Side-chain replacements in a minibinder against a PilZ domain protein

The target was a PilZ domain protein from Desulfuromonadia.

Target sequence: MEGRKSKRLSVEVGCWLVEMDGATCLYTFDLSDEGVAVITEDPLPVGRSVILQFFTPRSASAVTLKAQVVWSRLEPEGAMGLRFVEMDVRGRETLREFMRLLLEQRQRERPVR

Starting minibinder, 80 residues: NKIEKYVDEIEEEVIKNPGKVDVDSPEEMAELRKEAREILEGVAKGELDLLRMGRFLFSLGNRKLFRAVQKVFFRFVKSQ

Predicted complex (target, then binder):
Amino acid sequence: MEGRKSKRLSVEVGCWLVEMDGATCLYTFDLSDEGVAVITEDPLPVGRSVILQFFTPRSASAVTLKAQVVWSRLEPEGAMGLRFVEMDVRGRETLREFMRLLLEQRQRERPVR
Amino acid sequence: NKIEKYVDEIEEEVIKNPGKVDVDSPEEMAELRKEAREILEGVAKGELDLLRMGRFLFSLGNRKLFRAVQKVFFRFVKSQ
């Protein structure tokens, strides 16, 4: 039995972090079917639960997930890592399809001059 | 009008640091202004469309530009 934990993608995807008093759009730099890492000037404390909405520039659809902060830092650049929580089978399938679409979109993008 | 001021600010940020936008194309700049205007008009009606706003921000193709334009959007949001 192979012990592969999760597949991580280093792709450009956007993420809205939604809270009671507002929303912040964040850059992601590490996304897997278990969690995400984002760049933020104001990382949240470990243990905080939030709603995340993932999107791409080309997609009309988005993926909304609950997540919990598992690490945060201010150096060298503000960032935090979040683990997805309360995911059922449908949620996992939706996320995997979203990640599959991200890879297809990257393969179709033309180089930027 | 008030919305056009914010659209102008967004255009100014893009001109300073274009990212993926061709600032020498009148068509692309007009489309940029139109999309920004429509997002802000929605906000003025109480319709905060985060997905549309996020796609606009990421289409700019530059992290510094992304941050600058987001600040303009949320300054408008808070002014409502």

All structures here were computed, and every verdict on binding came from a prediction about the interface rather than from a measurement.

Mutant 1. K20L, in a loop of the binder, left predicted binding unchanged relative to the starting design, which served as the first baseline. The replacement exchanged a flexible, positively charged side chain for a hydrophobic one. Neither sequence could be placed on the target with confidence, so there were no reliable contacts to compare, and Lys20 was retained.

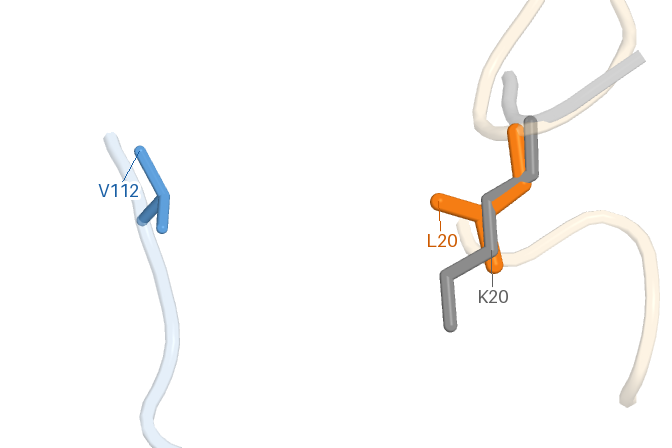
K20L is shown near target Val112, with the old side chain in gray, the new one in orange and target residues in blue. Throughout, dashed lines are the polar contacts of just the one model drawn; some don't hold up in repeat predictions, and the text doesn't count them.

Mutant 2. S59M, in helix 3 of the binder, was predicted to be neutral. Methionine offered a longer, greasier side chain than serine, but the position of the binder on the target remained uncertain. The baseline kept Ser59.

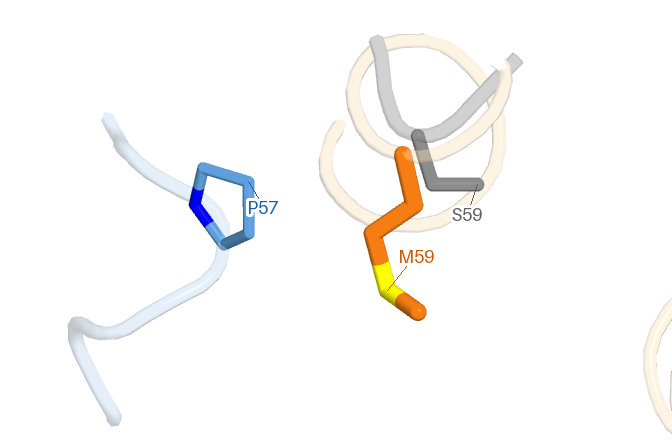
The S59M replacement is shown with target Pro57.

Mutant 3. L50I, also in helix 3, ranked worse than the baseline. Isoleucine is as hydrophobic as leucine but branches closer to the backbone, which changes its shape and suits a helix somewhat less well. With neither version reliably docked, contacts could not explain the decline. Leu50 stayed.

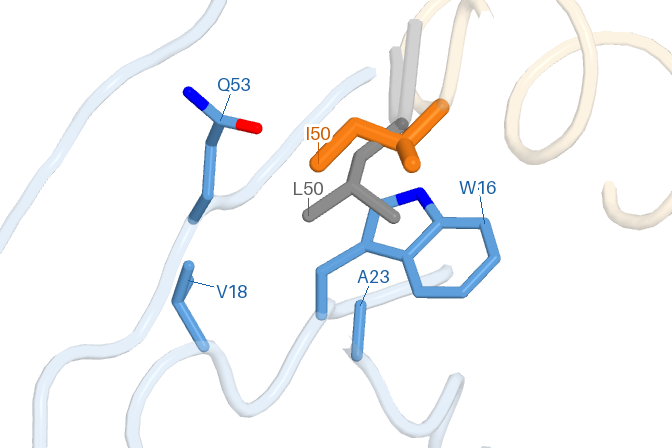
Close-up of L50I with target Trp16, Val18, Ala23 and Gln53.

Mutant 4. G54M was predicted to weaken binding. It put a long side chain at a position in helix 3 that had carried none, which could have caused crowding. Both complexes were too uncertain to confirm that, and the replacement was dropped.

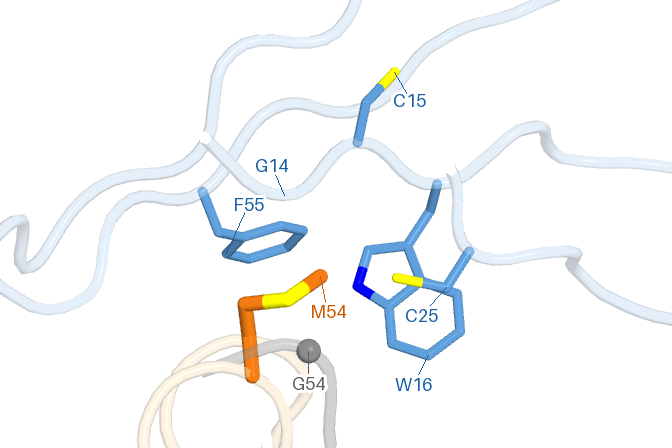
G54M is drawn alongside target Gly14, Cys15, Trp16, Cys25 and Phe55.

Mutant 5. F66L, in helix 4 of the binder, improved predicted binding. With Phe66 the binder had no dependable placement; with Leu66 it settled onto the target, and the new side chain lay against target Cys25 and Tyr27. Both belong to a strand and offer surfaces suited to a nonpolar partner. Leucine probably fitted there more easily than the larger, rigid phenyl ring while keeping the contact hydrophobic. This mutant became the baseline.

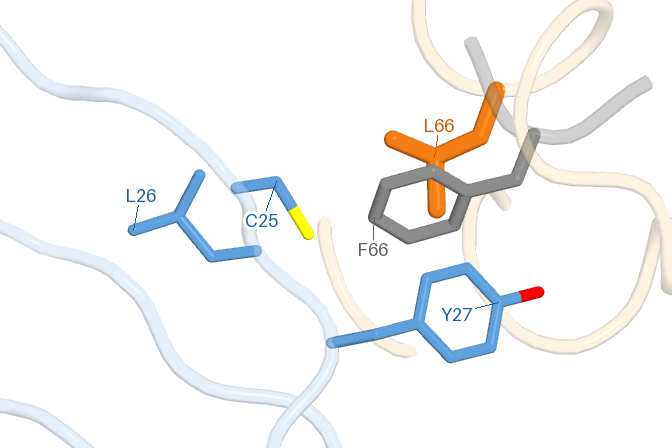
Close-up of F66L with target Cys25, Leu26 and Tyr27.

Mutant 6. D24S, in a binder loop, ranked about level with the new baseline. Neither aspartate nor serine made a persistent contact with the target. Removing a negative charge away from the interface apparently mattered little, and Asp24 was kept.

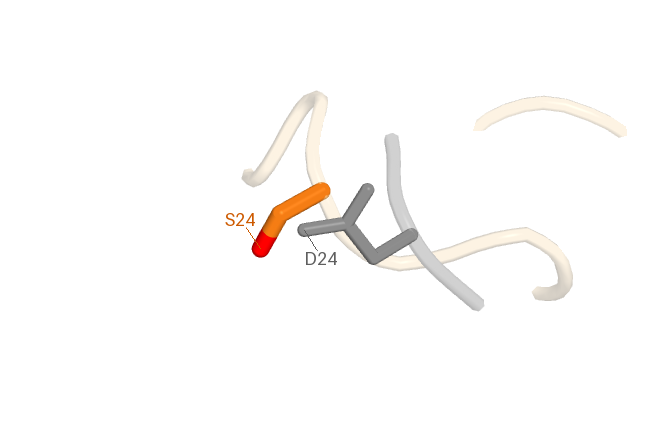
The D24S replacement is shown with no target residue close enough to be drawn.

Mutant 7. G54M, now made in the background containing Leu66, greatly reduced predicted binding. In the baseline, binder Gly54 only grazed target Trp16, Cys25 and Phe55, and with methionine the complex was no longer predicted with confidence. Such light contact might have looked like a cavity to fill. The result suggested instead that the absence of a side chain let helix 3 lie close to the target. Gly54 remained.

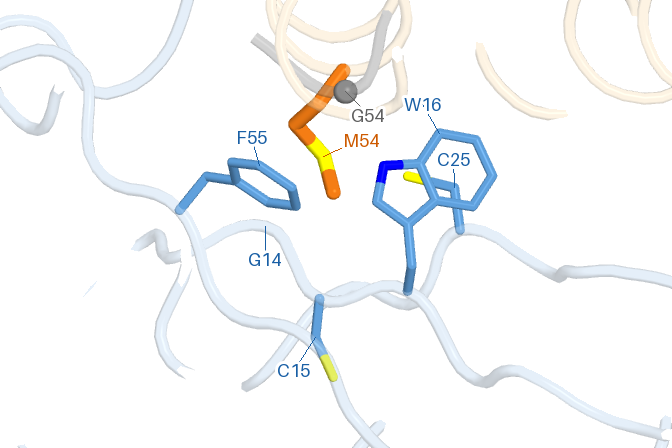
G54M is shown among target Gly14, Cys15, Trp16, Cys25 and Phe55.

Mutant 8. L50D, in helix 3, was predicted to be strongly deleterious. Binder Leu50 had rested against target Trp16 and Ala23 and formed a backbone hydrogen bond with Trp16. The aspartate mutant had no reliable binding mode. A short, charged side chain was presumably a poor cover for the tryptophan ring and the alanine methyl group, and it would have been costly to withdraw from water. The baseline was unchanged.

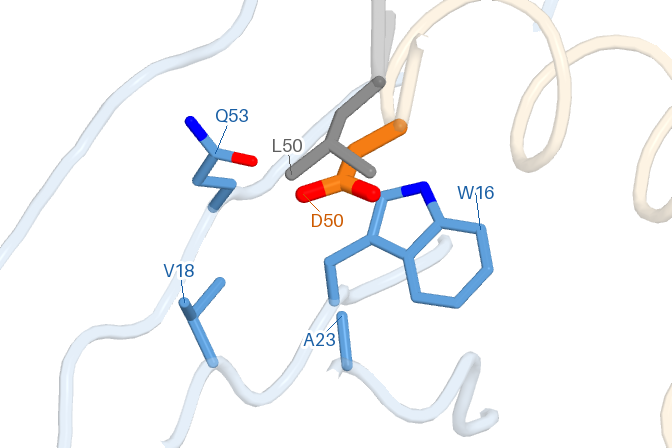
The L50D replacement is drawn with target Trp16, Val18, Ala23 and Gln53.

Mutant 9. F74Y, in helix 4, ranked worse. Binder Phe74 had leaned on target Trp16, whereas Tyr74 held no consistent contact with the target. The only chemical difference was a hydroxyl group, which may have been hard to accommodate without moving the ring off the tryptophan. Elsewhere, binder Lys20 gained a salt bridge to target Glu12, but this evidently did not make up for the loss. Phe74 was retained.

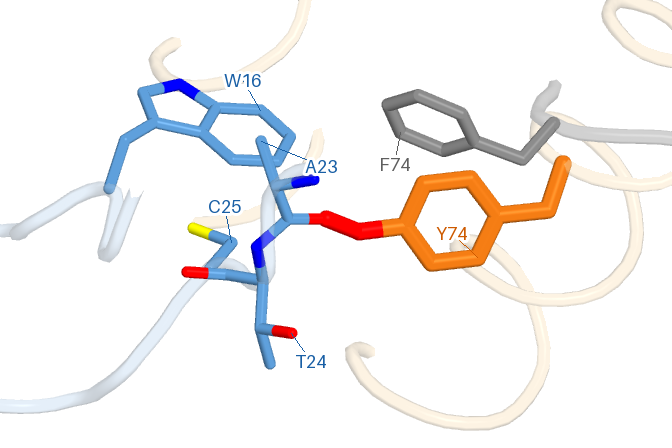
Close-up of F74Y with target Trp16, Ala23, Thr24 and Cys25.

Mutant 10. L50T reduced predicted binding. The contacts of binder Leu50 with target Trp16 and Ala23 gave way to an uncertain placement of the whole binder. Threonine is uncharged, but it is shorter and more polar than leucine and, like isoleucine, branches next to the backbone. It probably could not present the same nonpolar surface to Trp16, and it was not carried forward.

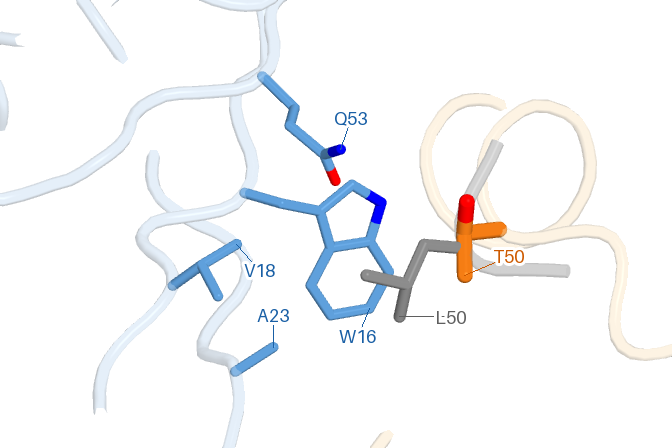
L50T is shown beside target Trp16, Val18, Ala23 and Gln53.

Mutant 11. L57N, in helix 3, ranked far worse than the baseline. Binder Leu57 had been seated against target Trp16 and Cys25, and with asparagine no trustworthy complex emerged. Asparagine is fairly close to leucine in size, but its amide needs hydrogen-bond partners that this largely nonpolar patch was unlikely to supply. Leu57 stayed in place.

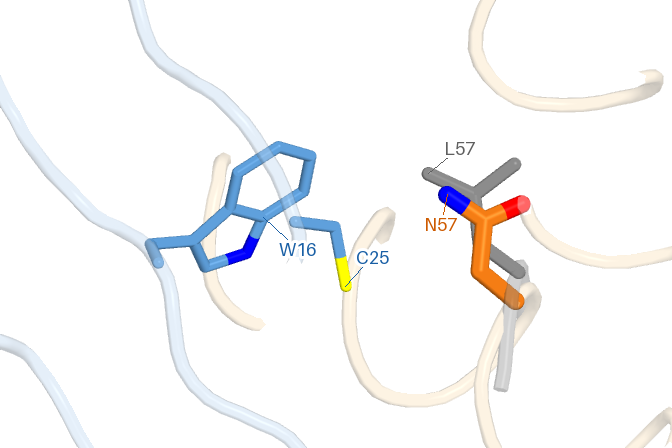
The L57N replacement is shown with target Trp16 and Cys25.

Mutant 12. L66K, in helix 4, was predicted to weaken binding. Leucine had covered target Cys25 and Tyr27, while lysine left the docking in doubt again. Lysine has a hydrocarbon stem, but it is unbranched and ends in a charge. Together with the earlier result for phenylalanine, this suggested that the site preferred a compact hydrophobic side chain. The baseline kept Leu66.

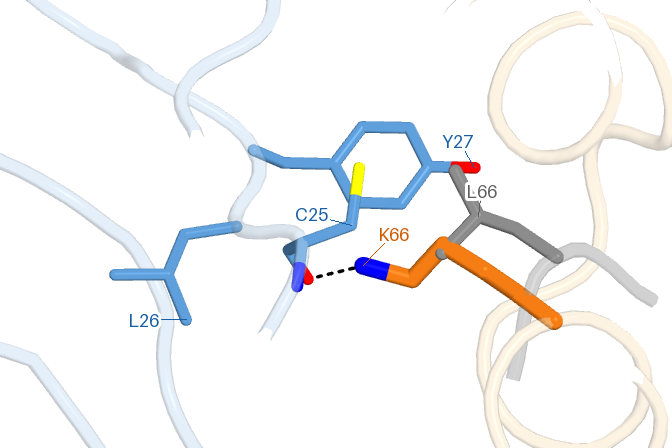
L66K is drawn next to target Cys25, Leu26 and Tyr27.

Mutant 13. L50E sharply reduced predicted binding. As with aspartate, the binder lost the defined position in which Leu50 had met target Trp16 and Ala23. Glutamate reaches one methylene group farther than aspartate, so extra length alone did not rescue an acidic residue here. The likely problem was again the loss of leucine's nonpolar tip beside the tryptophan, and the replacement was discarded.

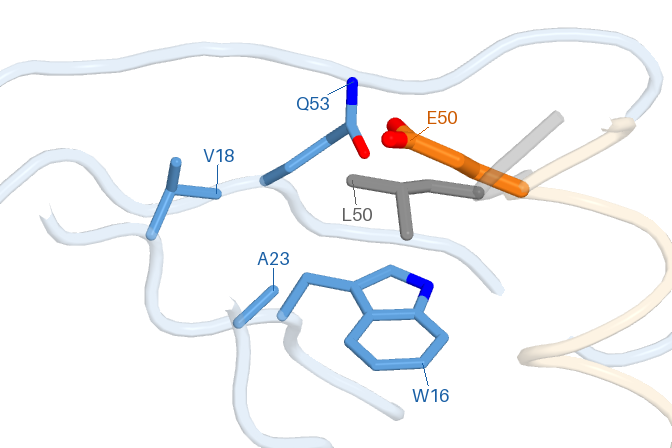
Close-up of L50E with target Trp16, Val18, Ala23 and Gln53.

Mutant 14. R67N, in helix 4, was predicted to be beneficial. Binder Arg67 had formed a salt bridge with Glu41 in a target loop, whereas Asn67 only brushed target Cys25 and Glu41. The contacts did not account for the gain, since a recognizable interaction was lost. One possibility was that the exposed ion pair contributed little and the shorter side chain was easier to accommodate. This mutant, carrying Leu66 and Asn67, became the baseline.

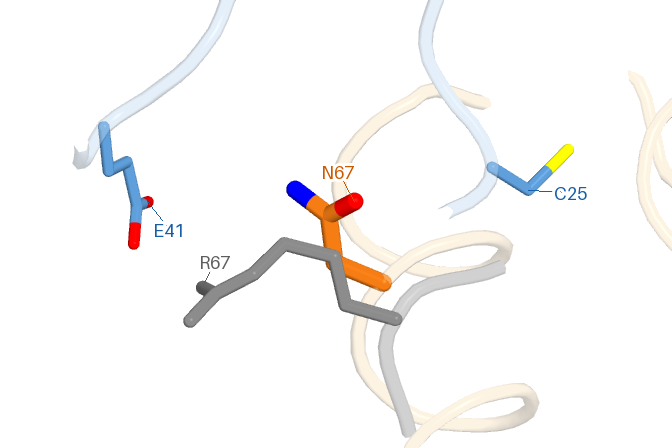
The R67N replacement is shown with target Cys25 and Glu41.

Mutant 15. L50A, in helix 3, ranked far worse. Binder Ala50 preserved the backbone hydrogen bond with target Trp16 but lost the packing that leucine had made against Trp16 and Ala23. This separated the two roles of the position. Alanine adds no charge and suits a helix well, so the decline pointed to the missing hydrophobic bulk, for which the hydrogen bond could not compensate. Leu50 was kept.

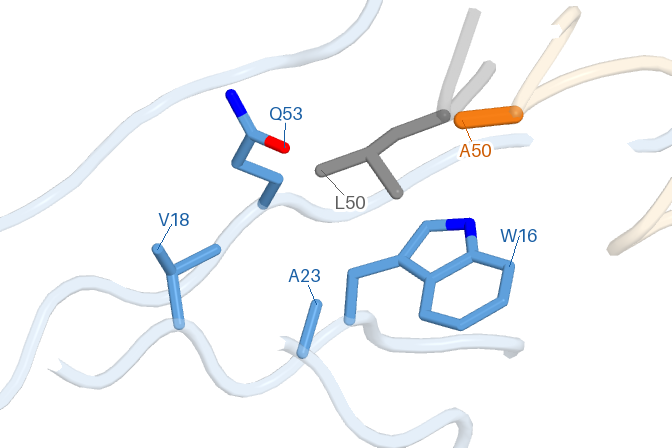
L50A is drawn with target Trp16, Val18, Ala23 and Gln53.

Mutant 16. F58N, in helix 3, was predicted to weaken binding severely. Binder Phe58 had spread across target Glu12, Val13, Gly14, Tyr27, Phe55 and Pro57. Asn58 made only glancing contact with target Val13, Gly14, Cys25, Leu26 and Phe55. The losses extended to other binder residues: Leu51 came away from target Ser61, Leu66 came away from target Tyr27, and Asn62 lost its backbone hydrogen bond with Tyr27. A small polar amide seemed unable to anchor the helix in a site lined with aromatic rings and proline. The baseline stood.

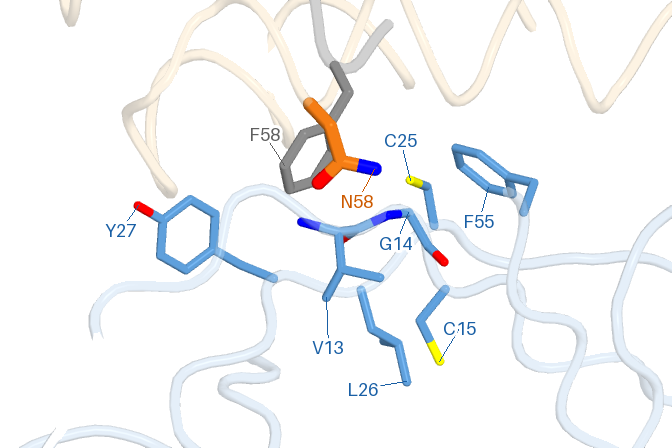
Close-up of F58N with target Val13, Gly14, Cys15, Cys25, Leu26, Tyr27 and Phe55.

Mutant 17. G54L, in helix 3, was predicted to be highly deleterious. Glycine had sat in faint contact with target Trp16, Cys25 and Phe55, and leucine, like methionine, left the binder without a credible placement. Both side chains were chemically compatible with this hydrophobic surface, so lack of room was the more likely explanation. Gly54 was retained.

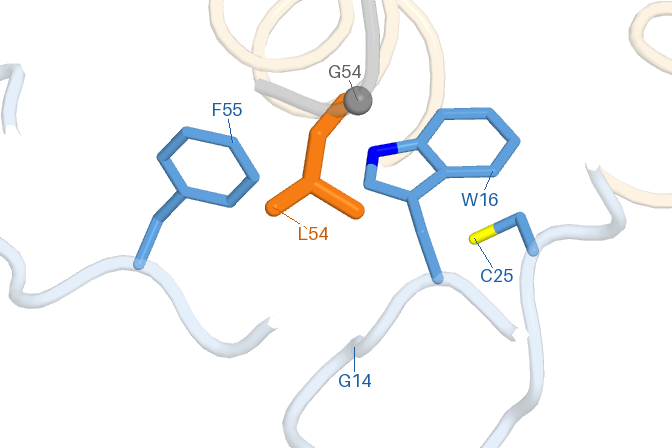
The G54L replacement is shown with target Gly14, Trp16, Cys25 and Phe55.

Mutant 18. L57E, in helix 3, greatly reduced predicted binding. Binder Leu57 had nestled against target Trp16 and Cys25, but the glutamate mutant could not be docked with any certainty. Glutamate is normally comfortable in a helix, which made a mismatch with the target the more plausible cause. Both a neutral amide and a charged carboxylate had now fared badly against this patch, and Leu57 remained.

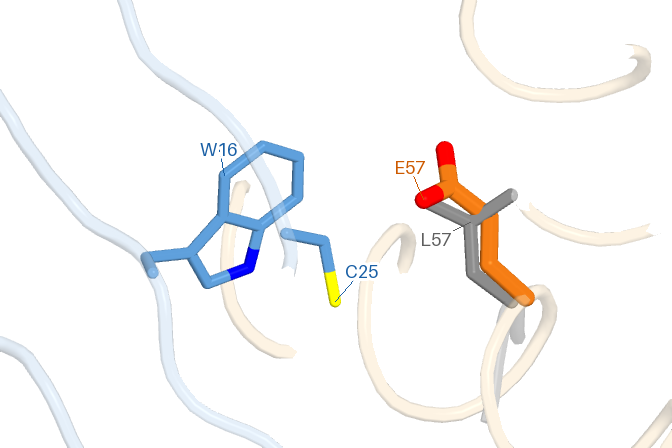
L57E is drawn beside target Trp16 and Cys25.

Mutant 19. F58I, in helix 3, was predicted to strengthen binding substantially. Binder Ile58 kept the contacts that phenylalanine had made with target Gly14, Tyr27, Phe55 and Pro57, gave up those with Glu12 and Val13, and added one with Thr56. It also formed a backbone hydrogen bond with target Tyr27, and binder Gly61, in the following loop, gained one with the same residue. Binder Leu50 lost its contact with target Ala23 but stayed on Trp16. The smaller hydrophobic side chain may have let the end of helix 3 settle closer to Tyr27. Given the result with asparagine, the benefit seemed to require nonpolar character as well as reduced bulk. The replacement was adopted.

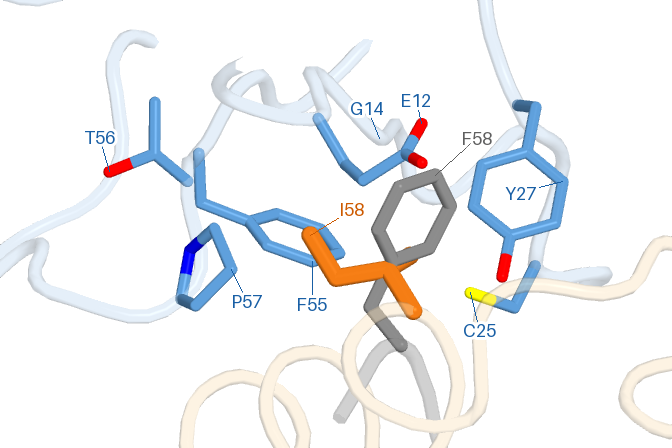
Close-up of F58I with target Glu12, Gly14, Cys25, Tyr27, Phe55, Thr56 and Pro57.

Mutant 19 was the best design overall, combining F66L, R67N and F58I. It ranked far better than the starting design, and its interface was predicted with confidence.

Final sequence: NKIEKYVDEIEEEVIKNPGKVDVDSPEEMAELRKEAREILEGVAKGELDLLRMGRFLISLGNRKLLNAVQKVFFRFVKSQ

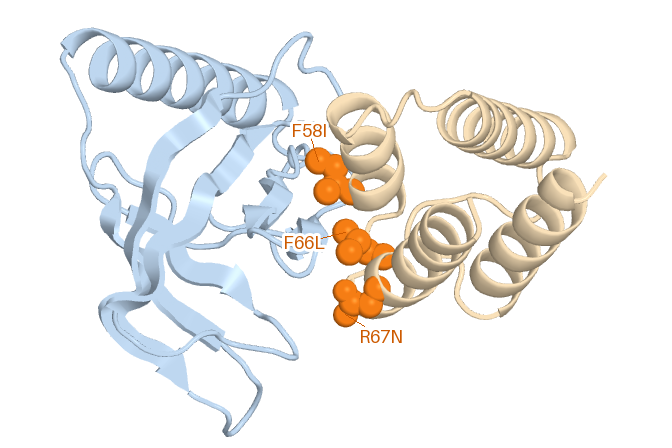
The whole final complex is shown with the target in pale blue, the binder in pale orange and the side chains that differ from the start as orange spheres.

The predictions favored a binder that laid helices 3 and 4 across the target's strand residues Gly14, Trp16, Cys25, Tyr27 and Phe55. Target Trp16 was met by binder Leu50, Met53, Leu57 and Phe74. Leucine outranked every alternative tried at position 50, including isoleucine. Position 57 favored leucine over polar or acidic residues, and position 74 favored phenylalanine over tyrosine. Around target Tyr27, the preference was for medium-sized aliphatic side chains, Ile58 and Leu66, each of which outranked both phenylalanine and a polar or charged alternative. Position 54 did best as glycine, apparently because it allowed a close approach.

Polar contacts surrounded this core in the final model. Binder Ile58, Gly61 and Asn62 made backbone hydrogen bonds with target Tyr27, and Leu50 made one with Trp16. Binder Arg55 hydrogen-bonded to the backbone of target Pro57 and Ser59, and Gln70 to that of Cys25. Binder Arg63 lay against target Tyr27 and Ile39 and paired with Glu77, while Lys20 paired with target Glu12. Binder Leu51 added packing against target Phe55 and Ser61. The individual value of these supporting contacts was not established, and position 67, where asparagine outranked arginine, showed that a salt bridge was not always worth keeping.

Overall, the predictions favored closely fitted hydrophobic side chains over Trp16, Cys25 and Tyr27 of the target. On the binder, they disfavored polar or charged replacements at positions 50, 57, 58 and 66, a shortened side chain at 50, a bulky one at 54, and an added hydroxyl at 74.